Client: The target is the bacterial ribonuclease VapC: MLRAVIDTHALIWYLYGDSRLSLTARNFIEQVAEAGDQLAVSAITLAEMVYLGERERINPQTLERLIAEMASESTLLVEIPLNVAAVLTLKDVPRDIVPELPDRIITATAVSLKLPIITRDRKIQASAISVIW

The starting nanobody, numbered sequentially, is: QVQLVESGGGLVQAGGSLRLSCAASGSDYIIAMMGWYRQAPGKQRDFLAVITSLGNTDYADSVKGRFTISRDNAKNTAYLQMNSLKVEDTAVYYCAAPEPDDIVFDYWGQGTQVTVSS

Computed backbone of the complex, before any changes:
């Protein structure tokens, strides 16, 4: 079952074992994996990885690493497409609190699914949804 | 403000080896991720390798098995060991690092020239 939505920063930090992923977030992800449950990855995160790789701003193999993890037997990470329900939910994520569109989309996906979000972003932490960090 | 300085470039014959260093200064923290890119004349910069402060690595397919990235966290320094060098490895080699809270490479060194002769 889906347990949380993970944002782009937290996801990349998880994929690379990066120390910037908080201990709380790492323990939660490990508990989700151990339970055989899943984390939702927004399609906008995949689009961001393509865009940033093309501009030489991140390791361009990051998307390939994500795809390999999603294809693994664990099935921990599941892509969630951007659909009408999530788009309409953007209205519930105030732009003055979450100004960047990709972050708003990821937040709106969590609101629409009624799930907590794994994020370090202080702007998202100021929103009305549950945050894991 | 973080500054990155590459060293160890030079002229080497094909089949030879070089070790590049990238020293980071101006930071009071261990840099979480450091990467290497290169740019040959008239081409786009190519990703080579990345290493996290916890020692996790990733490599471009073109250099797997020949190049090894490593780091010394106490010195905030990354190294690129380049073995079995080929003429097509001739390029300017750049070190990169992100800001502490970002996934993007914001800091770049000036580059060091590596020239591989046949």

Consultant: All the structures and binding effects here come from computation, not measurement.

Client: The first round is Asp102→Leu in the binder's CDR3. The starting design has no reliable pose, so the aspartate's partners are unknown. Would the complex be more or less stable?

Consultant: Less stable, by prediction. The pose stays uncertain, so contacts cannot explain why. The starting design remains the incumbent.

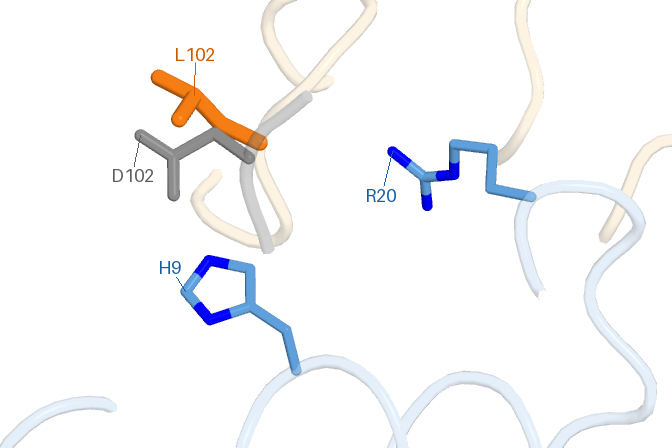
Asp102→Leu near target His9 and Arg20, with the old side chain gray, the new one orange and target residues blue. Dashes in these pictures mark polar contacts in a single prediction; the description keeps to bonds found in a majority of the models.

Client: Next is Asn56→Arg/Phe105→Tyr, in CDR2 and CDR3, again with no known partners. Tell me whether binding is better or worse.

Consultant: Predicted binding is worse. There is still no dependable pose, and neither replacement can be blamed individually.

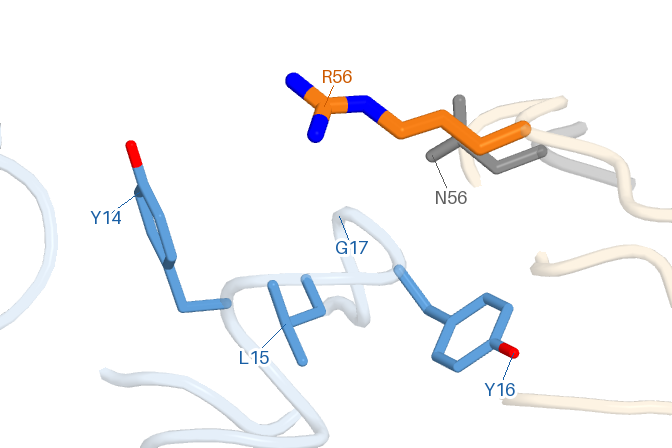
Asn56→Arg with target Tyr14, Leu15, Tyr16 and Gly17.

Client: Does Phe105→Trp alone, at that same unplaced CDR3 position, make a better binder?

Consultant: Yes, a far better one in the prediction, and it becomes the incumbent. A credible pose emerges, with Trp105 resting against target Arg57 and Ile58 and forming a backbone-to-backbone hydrogen bond with Arg57. The larger ring probably covers enough of this loop to anchor CDR3.

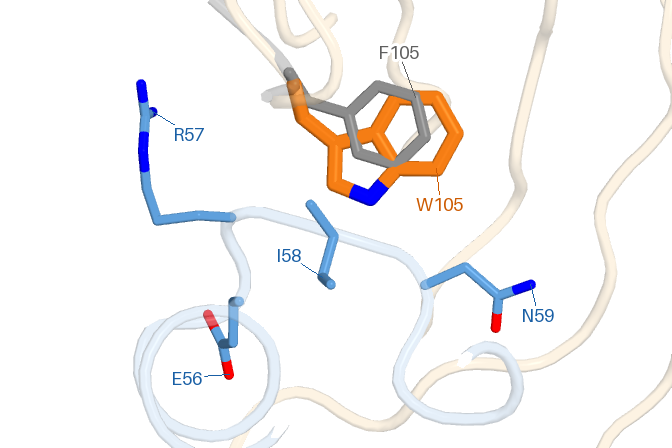
Phe105→Trp with target Glu56, Arg57, Ile58 and Asn59.

Client: Ala32 in CDR1 sits against target Arg20. Sort Ala32→Leu: stronger binder, weaker binder or no change?

Consultant: Much weaker, as modelled, and the pose becomes unreliable. Leucine may be too bulky for the space beside Arg20.

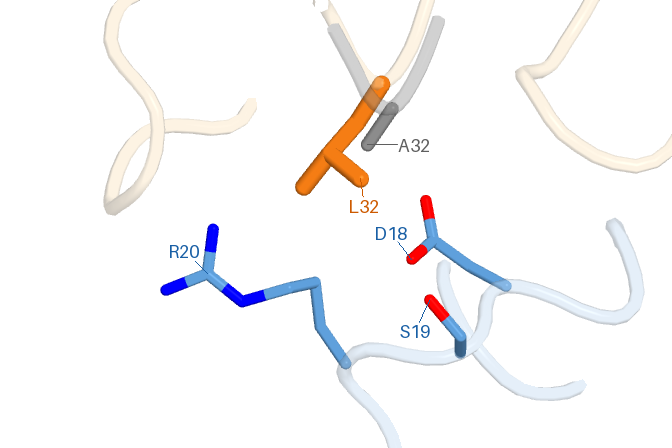
Ala32→Leu with target Asp18, Ser19 and Arg20.

Client: Its neighbor Met33 lies against target Tyr16. Would Met33→Glu raise or lower the complex's stability?

Consultant: Computed stability falls sharply, and no clear pose remains. Methionine's flexible, nonpolar chain suits an aromatic ring, whereas glutamate would likely pay heavily for burying its charge there.

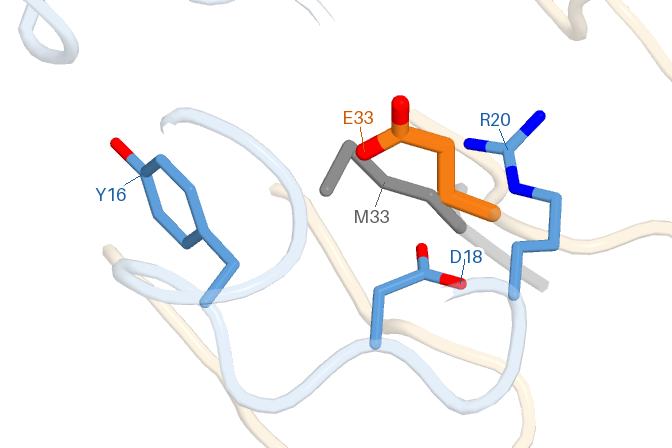
Met33→Glu with target Tyr16, Asp18 and Arg20.

Client: Ile103 in CDR3 nestles against target His9, Ile12 and Trp13. Is binding better or worse with Ile103→Gln?

Consultant: It is expected to be far worse, with no trustworthy pose. Those helix residues offer a largely hydrophobic surface, which a polar amide probably matches poorly.

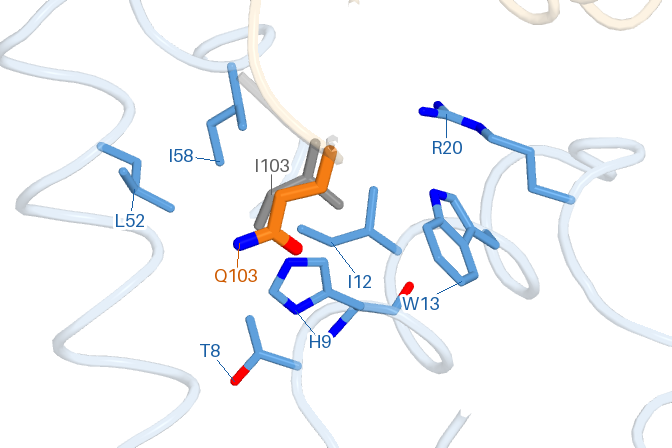
Ile103→Gln with target His9, Ile12, Trp13 and their neighbors.

Client: The binder's Trp105 contacts target Arg57 and Ile58. Does Trp105→Asn improve the binder?

Consultant: No, the prediction is far worse and the placement becomes uncertain. Asparagine has the same backbone hydrogen-bonding groups, so the missing ring is the likely cause. Since phenylalanine also gave no settled pose, size seems to matter as well as aromaticity.

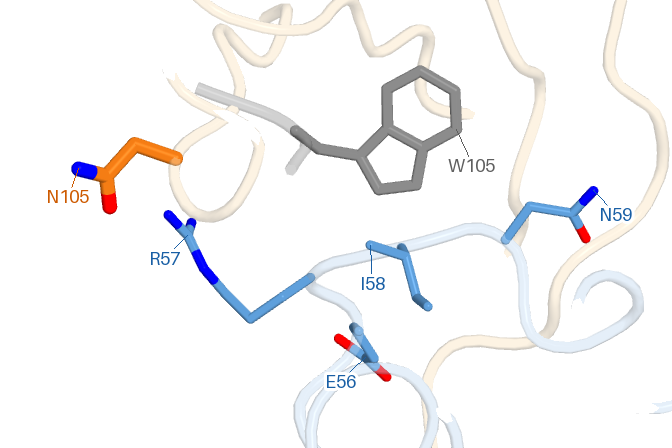
Trp105→Asn, laid onto the earlier design's pose, with target Glu56, Arg57, Ile58 and Asn59.

Client: Back to the binder's Ile103, against target His9, Ile12 and Trp13. Is Ile103→Arg stronger, weaker or unchanged?

Consultant: Far weaker by computation, without a reliable pose. Arginine's long chain ends in a charge, which presumably suits this nonpolar patch no better than glutamine's amide.

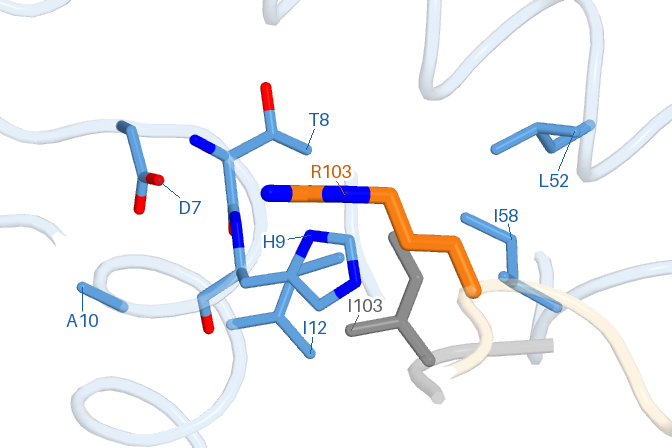
Ile103→Arg, laid onto the earlier design's pose, with target His9, Ile12, Leu52 and Ile58.

Client: Now Tyr59→Asp/Ile103→Thr. Tyr59 in CDR2 hydrogen-bonds through its backbone to target Gln61, and Ile103 has the same helix contacts. More stable or less?

Consultant: Much less stable in the model, which no longer settles on a pose. Threonine keeps isoleucine's branching but is smaller and polar, so lost hydrophobic contact would fit the earlier rounds. The replacement at 59 could also contribute.

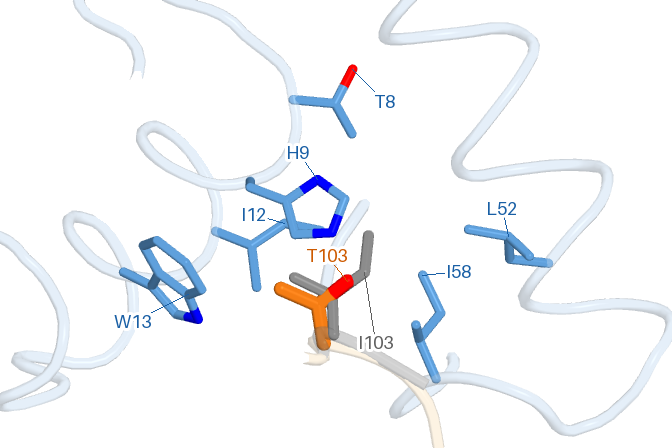
Ile103→Thr with target His9, Ile12, Trp13 and their neighbors.

Client: Take Ala32→Pro/Pro100→Tyr. Ala32 leans on target Arg20, and the backbone of Pro100 in CDR3 hydrogen-bonds to it. Does the pair bind better or worse than the incumbent?

Consultant: Better, the prediction says, and both replacements are carried forward. Pro32 keeps its contact, while Tyr100 retains the backbone bond and also packs against Arg20. Elsewhere, binder Thr52 loses touch with target Tyr16, and binder Glu99 loses its backbone bond to Arg20. Aromatic rings pair well with arginine, and compact proline may fit where leucine did not, but the credit cannot be divided.

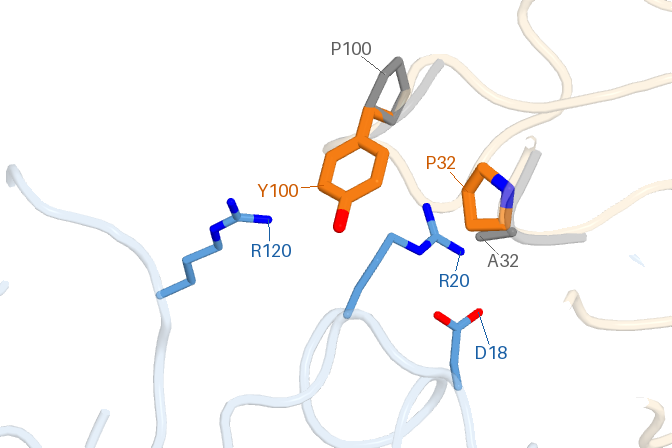
Ala32→Pro/Pro100→Tyr with target Asp18, Arg20 and Arg120.

Client: Asp58 in CDR2 hydrogen-bonds to target Tyr16, packs against Tyr16 and Gln61, and forms a salt bridge with Arg65. Does Asp58→Leu make a better binder?

Consultant: No, a far worse one is predicted, and the pose turns doubtful. Leucine is similar in shape but can supply neither the hydrogen bond nor the salt bridge, which probably explains the drop.

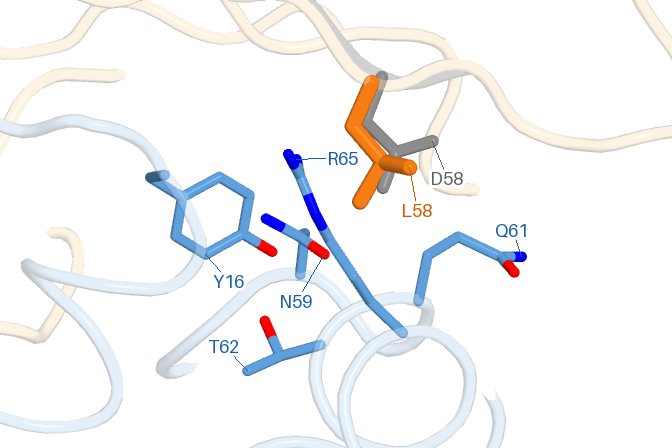
Asp58→Leu with target Tyr16, Gln61 and Arg65.

Client: Glu99 in CDR3 only grazes target Arg20. Which bin for Glu99→Thr: stronger, weaker or no change?

Consultant: Weaker, as computed. Thr99 also just brushes Arg20. Meanwhile, binder Asp102 gains a hydrogen bond to target His9, and binder Ile103 and Trp105 reach target Ile58 and Asn59, respectively. These contacts don't explain the decline, though losing a negative charge near arginine might.

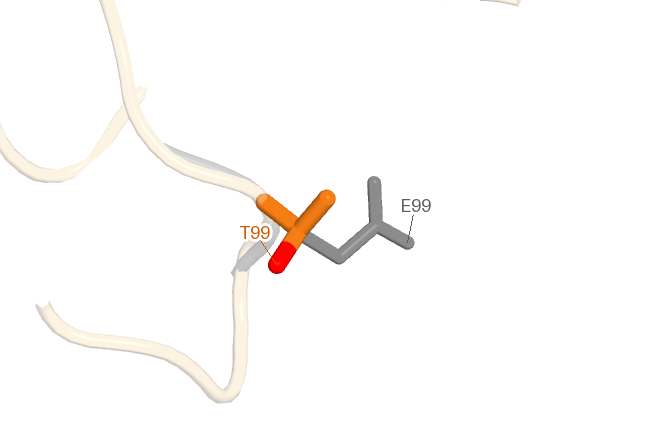
Glu99→Thr, with no target residue close enough to be drawn.

Client: The binder still has Asp58, engaging target Tyr16, Gln61 and Arg65. Would Asp58→Thr make the complex more or less stable?

Consultant: Far less stable, by prediction. Thr58 touches Tyr16 and hydrogen-bonds to Arg65, and binder Val50 and Thr52 gain contact with Tyr16. But the salt bridge, the Tyr16 hydrogen bond and the Gln61 packing are gone. A neutral hydroxyl seems a poor substitute for the carboxylate.

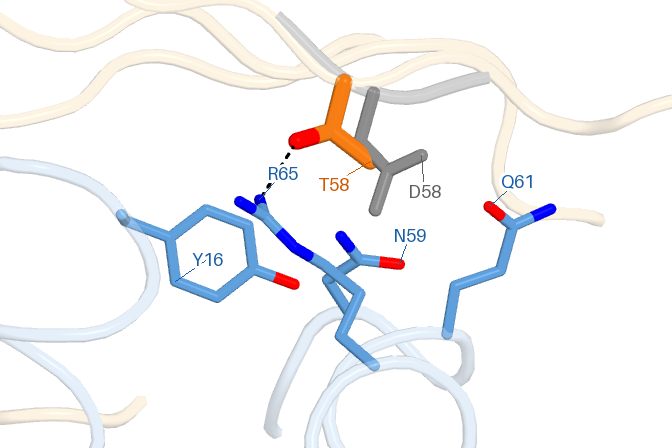
Asp58→Thr with target Tyr16, Asn59, Gln61 and Arg65.

Client: Asp101 in CDR3 forms a salt bridge with target Arg120. Tell me whether Asp101→Trp binds better or worse.

Consultant: Modelled binding is better, making this the incumbent. The salt bridge goes, but Trp101 lies against target Trp13, Arg20 and Arg120. Broad ring contact with aromatic and arginine side chains probably outweighs the ion pair.

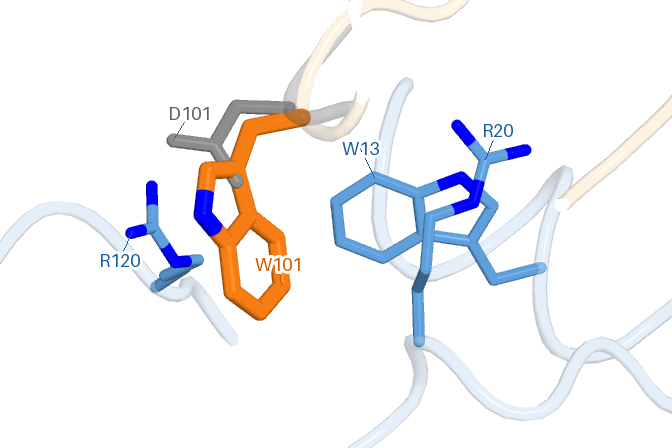
Asp101→Trp with target Trp13, Arg20 and Arg120.

Client: Consider Asp58→Asn/Asp102→Glu. Asp58 still engages target Tyr16, Gln61 and Arg65, and Asp102's backbone hydrogen-bonds to target Arg20. Is this a better binder?

Consultant: No, it is expected to be far worse. Glu102 keeps the backbone bond. Asn58 touches Tyr16 and hydrogen-bonds to target Asn59, but loses the salt bridge, the Tyr16 hydrogen bond and the Gln61 contact. Binder Asn56 also stops packing against Tyr16. Losing the carboxylate would account for every variant at 58, although Glu102 may share the blame.

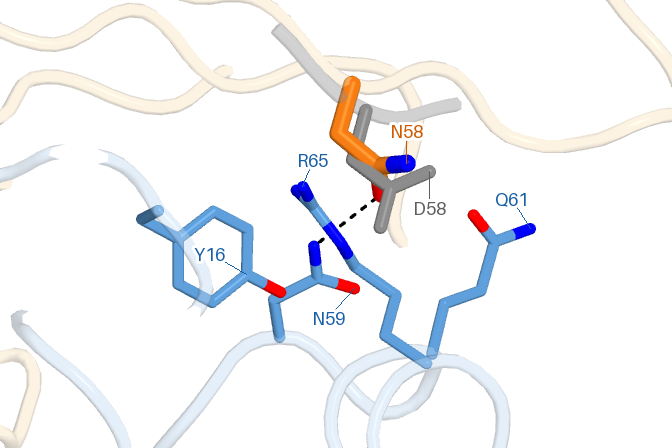
Asp58→Asn with target Tyr16, Asn59, Gln61 and Arg65.

Client: Which design is best overall?

Consultant: The one carrying Ala32→Pro/Pro100→Tyr/Asp101→Trp/Phe105→Trp, which has a confidently modelled interface and is predicted to bind far better than the start: QVQLVESGGGLVQAGGSLRLSCAASGSDYIIPMMGWYRQAPGKQRDFLAVITSLGNTDYADSVKGRFTISRDNAKNTAYLQMNSLKVEDTAVYYCAAPEYWDIVWDYWGQGTQVTVSS

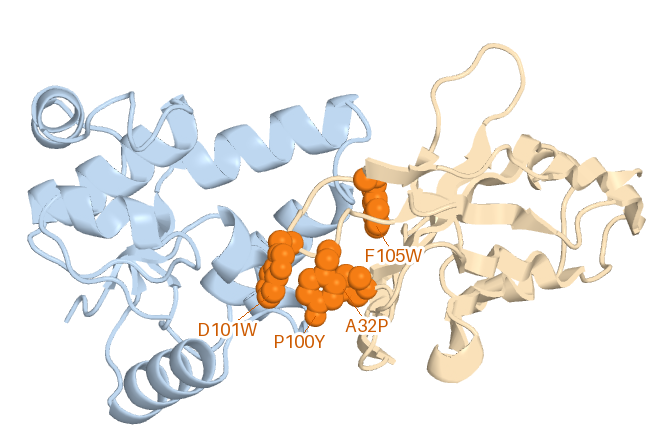
The whole final complex, with the target pale blue, the binder pale orange and side chains that differ from the start as orange spheres.

Client: What does this target want from a binder?

Consultant: The predictions favor large rings and hydrophobic side chains in CDR3: Trp105 on target Arg57 and Ile58, Trp101 on target Trp13, Arg20 and Arg120, and Ile103 on target His9, Ile12 and Trp13. The binder's Tyr100 and compact Pro32 are favored as a pair around target Arg20. Target Tyr16 suits nonpolar Met33 and a hydrogen bond from Asp58, whose charge pairs with target Arg65. Framework residues Tyr37, Arg45 and Phe47 also contact the target between Glu56 and Gln61, though no round tests them.

In the binder, the predictions argue against a bulky leucine at 32, a negative charge at 33, polar or charged side chains at 103, a smaller residue at 105, and giving up the acid at 58 or, less severely, at 99.